Side-chain replacements in a minibinder against a large polyvalent protein associated domain-containing protein

Target sequence: MTAVSAESQFYEYANQLAGSASSVHHRWSEDRLTISFRKINDEGFDIEVSYDPISKELEIQTDRGCHDHFHAEKFESFPAALACVFGLVRDLLSRNMRIEETQANGKPRKWELQANINGKWVTESTTGLFIWNVFGSKSMAKYSNDALPPRERCHDA

Starting minibinder, 67 residues: DLRIFFFYHRRGGEITFYILIQIGNIFILIRIHRGKIKISVASEDDDDMDSDLRYLIRQYKRYEESQ

The target is a large polyvalent protein associated domain-containing protein, possibly a single domain of it, and the site consists of strands and their adjoining loops. The binder's first strand pairs with target T126, G128 and F130 through backbone hydrogen bonds, while its helix lies across target Q61, G65 and H67 and reaches K107. All structures and binding changes described here are computational predictions, not experimental observations.

Round 1 applies R34K to the starting design, and the replacement leaves predicted affinity about unchanged. Binder position 34 lies in a loop, where neither arginine nor lysine keeps up a contact with the target, and the positive charge is preserved. The starting design remains the best design so far.

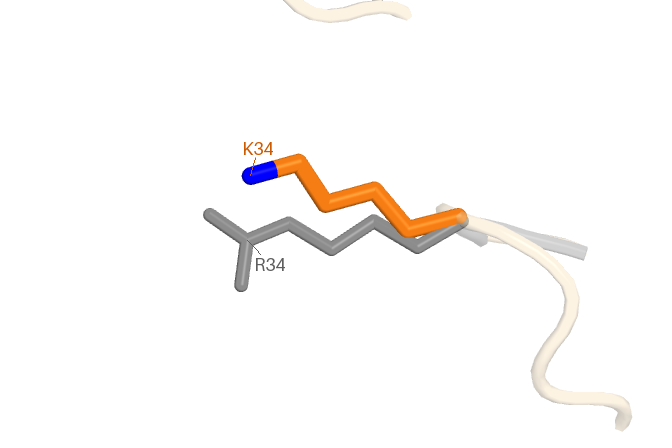
R34K is shown with the old binder laid onto the new pose, the old side chain gray and the new one orange; target residues, blue in close-ups, are too distant to appear. Only one of the repeated predictions is pictured each time, with dashes for its possible hydrogen bonds; the description keeps to bonds found in a majority of the models.

In round 2, F6K+R11L+F17M is predicted to be detrimental to binding. Beforehand, binder F6 on the first strand and F17 on the second both rest against target F130, while binder R11 lies against target D68 and S125 and forms a salt bridge with D68. The variant cannot be placed reliably on the target, so its contacts are unknown. Removing the aromatic rings around F130 and the charge opposite D68 could each be costly, but their effects cannot be separated. The set is dropped.

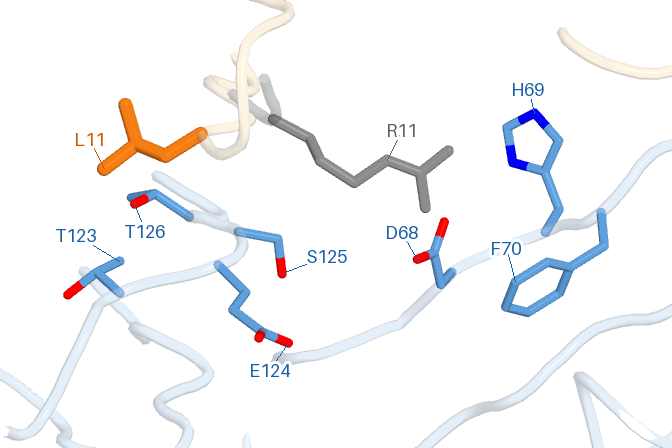
R11L is shown with target D68, H69, F70 and T123 through T126.

In round 3, the affinity of the S66P variant is estimated to be close to that of the best design so far. Binder S66, in the loop after the helix, only grazes target K107, and proline makes no lasting contact. There appears to be little to lose here, and serine stays.

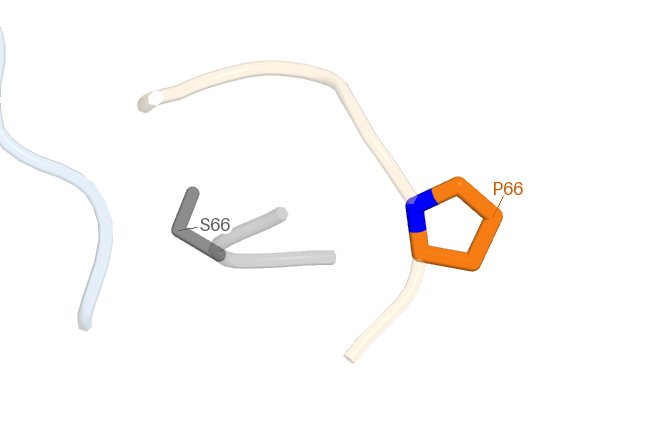
S66P is shown with the old binder laid onto the new pose and no target residue near enough to draw.

With Y55F in round 4, predicted binding goes up. On the binder helix, Y55 lies against target Q61, G65 and H67 and hydrogen-bonds to the G65 backbone. Phenylalanine gives up that bond, keeps those neighbours and also meets target C66. A plausible reading is that the ring settles more snugly without the hydroxyl, which takes up room and is costly to remove from water. Y55F is carried forward.

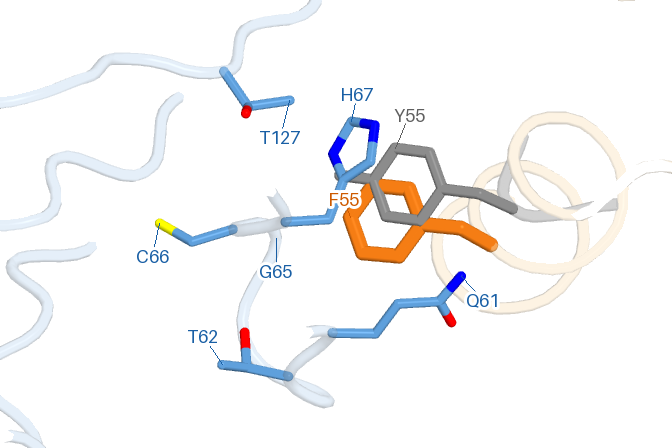
Y55F is shown with target Q61, T62, G65, C66, H67 and T127.

Round 5 tries F55M, which lowers predicted affinity. Methionine still reaches target Q61 and H67 but no longer G65 or C66, and the hydrogen bond from binder H9 to target T127 also disappears. Hydrophobicity alone seems insufficient, probably because a flexible chain covers this surface less well than a flat ring. F55 is retained.

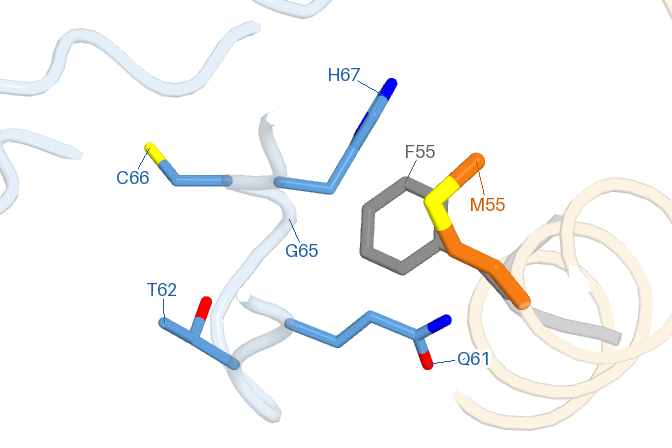
F55M is shown with target Q61, T62, G65, C66 and H67.

In round 6, F6L is predicted to be neutral for binding. Like phenylalanine, leucine on the binder's first strand sits against target F130 and pairs with its backbone. Such main-chain bonding needs no particular side chain, and a bulky aliphatic group apparently supplies enough nonpolar contact. The replacement is not adopted.

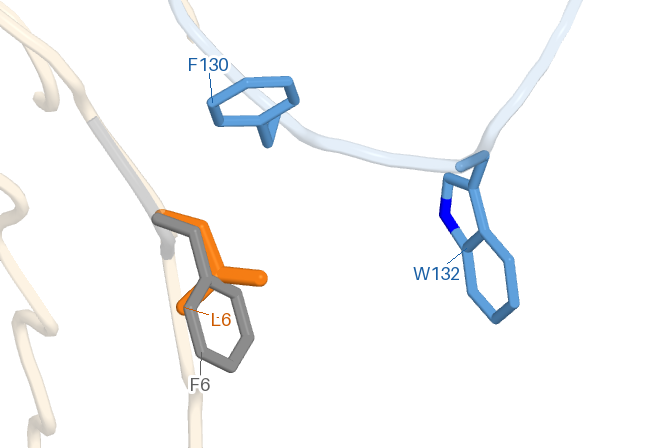
F6L is shown with target F130 and W132.

The F5I variant of round 7 has an estimated affinity similar to that of the best design so far. Binder F5, also on the first strand, leans on target L129, whereas isoleucine only brushes it. This suggests that the contact contributes little at this stage. F5 stays.

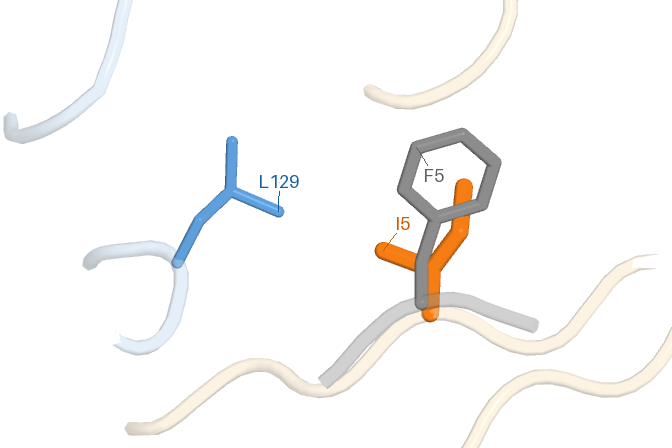
F5I is shown beside target L129.

With R62A in round 8, predicted binding stays about level. On the binder helix, R62 touches target D63, forming a salt bridge and a hydrogen bond to its backbone, but it also sits near the like charge of target R64. Alanine loses all of this, while binder S66 gains a backbone hydrogen bond to target K107. The lost attraction may be offset by the relieved repulsion and the new bond. R62 is kept.

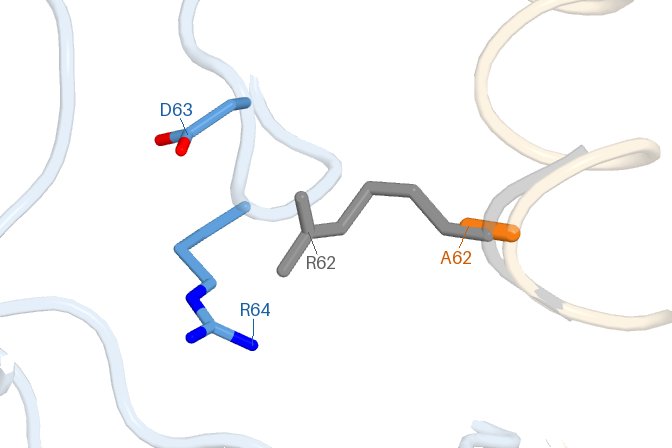
R62A is shown with target D63 and R64.

Round 9 introduces I19F+D48V+L56R, which reduces modelled affinity. Binder positions 19, on the second strand, and 48, in a loop, do not engage the target before or after. On the helix, R56 touches and hydrogen-bonds to target H67, which leucine did not. However, binder F55 loses target G65 and C66, and binder R62 loses its bond to the target D63 backbone. The helix may sit less well, though no single replacement can be blamed. None is kept.

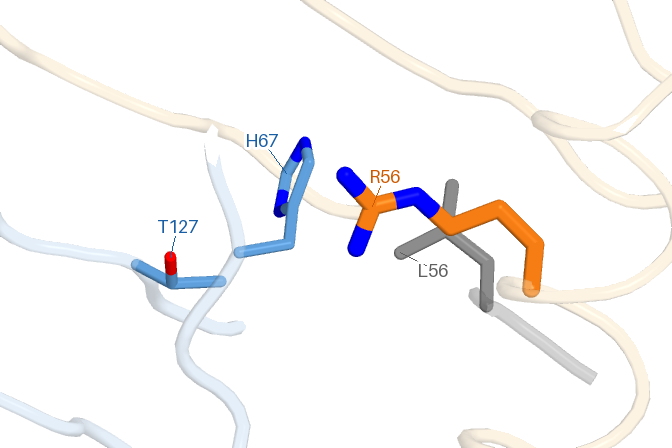
L56R is shown with target H67 and T127.

In round 10, D52L+Q59K+S66Q is expected to weaken binding. On the binder helix, L52 removes a negative charge near target E59 but forfeits the hydrogen bond to target H69. Binder K59 preserves glutamine's bond to the target G65 backbone without its close packing, and loop position 66 remains marginal. Binder H9 trades its bond to target T127 for one to the H67 backbone, and binder R11 gains target F70. Binder F55 again loses target G65 and C66, which may contribute to the decline, although the responsible replacement is unclear. The set is discarded.

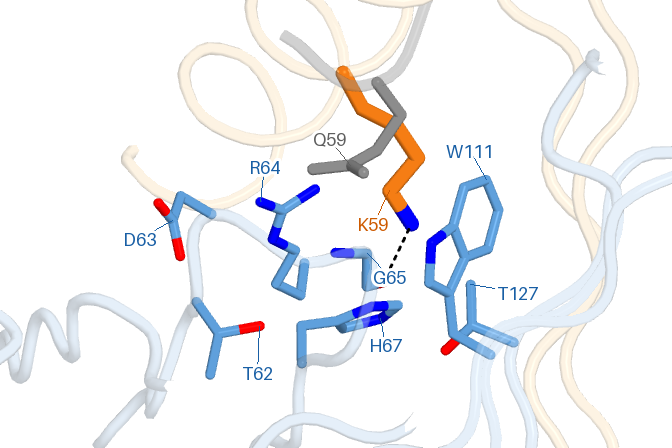
Q59K is shown with target T62 through G65, H67, W111 and T127.

In round 11, the affinity of the F55H variant is estimated to be near that of the best design so far. Histidine loses target C66 but still covers Q61, G65 and H67, adding hydrogen bonds to H67 and the G65 backbone. Binder H9 again switches from target T127 to the H67 backbone. Taken with the tyrosine and methionine results, this suggests a preference for a flat ring no longer than phenylalanine's, with histidine's polar bonds perhaps making up for reduced packing. F55 remains.

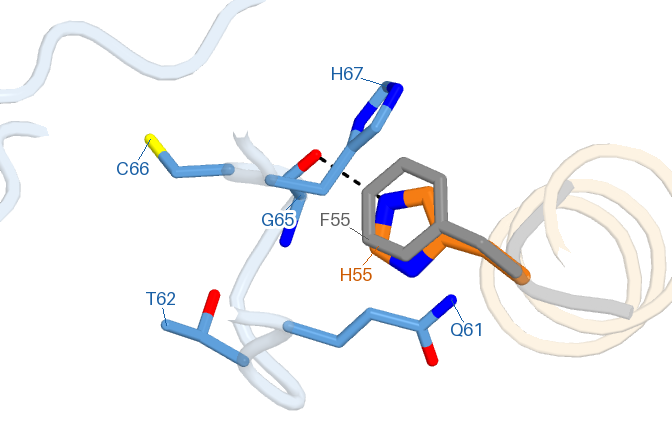
F55H is shown with target Q61, T62, G65, C66 and H67.

With R10I+D50E+E65A in round 12, computed binding hardly moves. Binder position 10, on the first strand, pairs with target T126 through the main chain, and isoleucine does so as arginine did. Binder positions 50, in a loop, and 65, on the helix, have no persistent target partner in either form. The set is not carried forward.

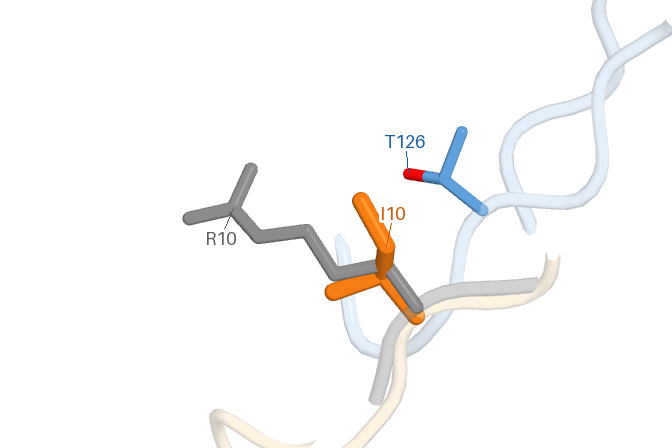
R10I is shown beside target T126.

Round 13 tests F7L, which lowers predicted affinity. On the binder's first strand, F7 rests against target L129, whereas leucine meets T127 instead. Binder Q59 also loses its hydrogen bond to the target G65 backbone. The ring's size and shape appear to matter for reaching L129, so an exchange tolerated at position 6 does not transfer to its neighbour. F7 is retained.

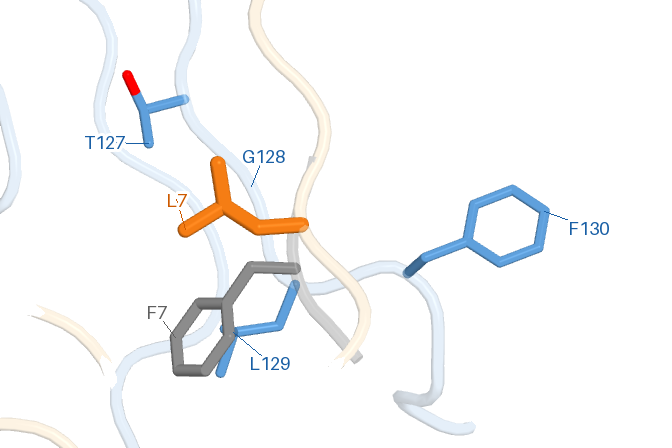
F7L is shown with target T127, G128, L129 and F130.

In round 14, Q59L is predicted to be beneficial for binding. On the binder helix, glutamine touches target G65 and hydrogen-bonds to its backbone. Leucine cannot make that bond, but it stays against G65 and also reaches target W111. Nonpolar contact with the tryptophan ring probably outweighs a hydrogen bond for which water can compete. Q59L joins Y55F in the best design so far.

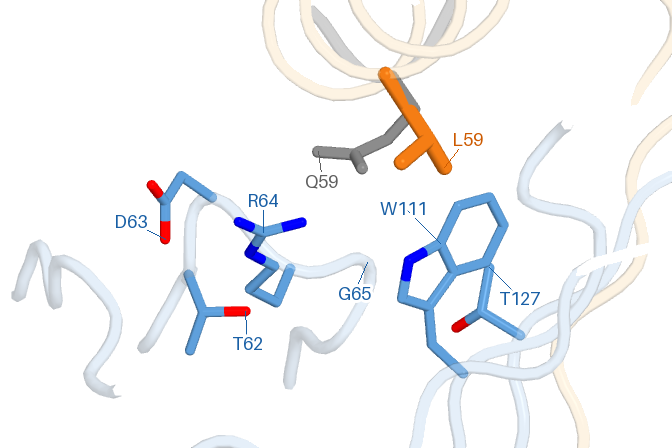
Q59L is shown with target T62 through G65, W111 and T127.

In round 15, the affinity of the R10I+H33F+L56Y variant is estimated to be higher than that of the best design so far. Binder I10 keeps the backbone pairing with target T126, and position 33, on the third strand, stays out of the interface. Where binder L56 had no stable target partner, Y56 hydrogen-bonds to target H67 and lies against H67 and T127. Contacts are also gained between binder F5 and target L129, and between binder S66 and target K107. Tyrosine offers the most direct new interaction, but its effect is not isolated, and R56 also bonded to H67 in a combination that fared worse. The credit belongs to the set, and all three replacements are carried forward.

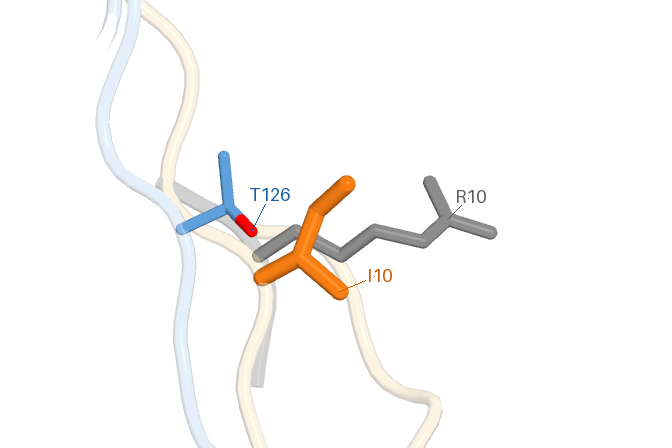
R10I is shown with target T126.

With D47P+D52E+S66A in round 16, predicted binding holds roughly steady. Binder loop position 47 remains off the target. Binder E52 loses aspartate's hydrogen bond to target H69 and only skims the nearby surface, while A66 keeps serine's packing and backbone bond with target K107 and adds P108. Binder H9 loses a bond to the target H67 backbone. These gains and losses may cancel, and the set is not adopted.

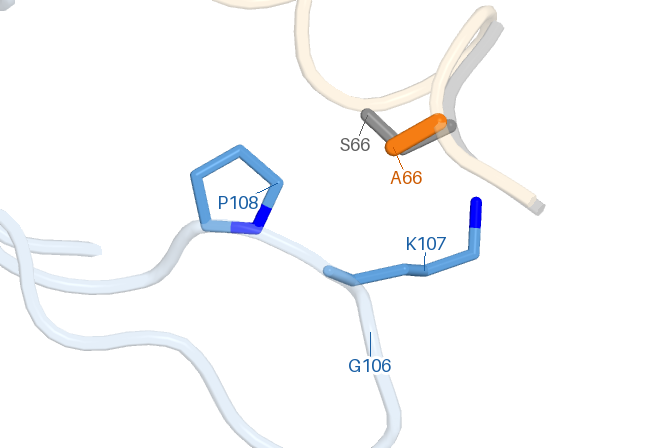
S66A is shown with target G106, K107 and P108.

The best design overall is that of round 15, which carries R10I+H33F+Y55F+L56Y+Q59L. It is predicted to bind far better than the starting design, and its interface is modelled with confidence.

Final sequence: DLRIFFFYHIRGGEITFYILIQIGNIFILIRIFRGKIKISVASEDDDDMDSDLRFYIRLYKRYEESQ

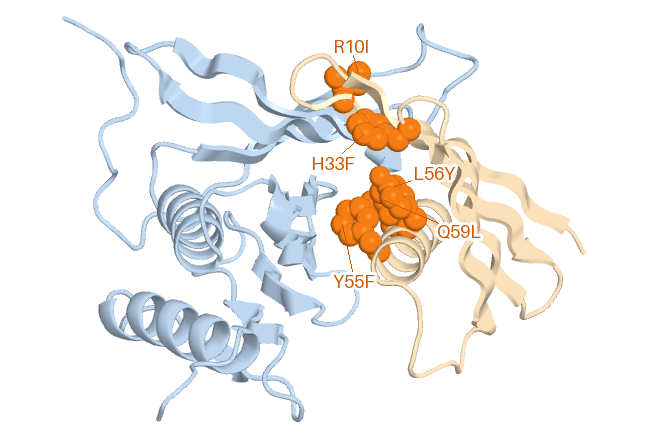
The whole final complex is shown with the target pale blue, the binder pale orange and the side chains that differ from the start as orange spheres.

The predictions favor a binder that pairs a strand with target T126, G128 and F130 and places bulky nonpolar side chains alongside. Binder position 7 prefers phenylalanine to leucine against target L129, whereas position 6 accepts leucine and positions 5 and 10 accept isoleucine. On the helix, they favor phenylalanine or histidine at 55 over target Q61, G65 and H67, and leucine at 59 against target G65 and W111. Tyrosine at 56, facing target H67 and T127, is supported only together with I10 and F33. The predictions argue against methionine or tyrosine at 55 and against combinations that draw F55 away from target G65 and C66. They also disfavor simultaneously removing the rings at binder positions 6 and 17 and the salt bridge from binder R11 to target D68.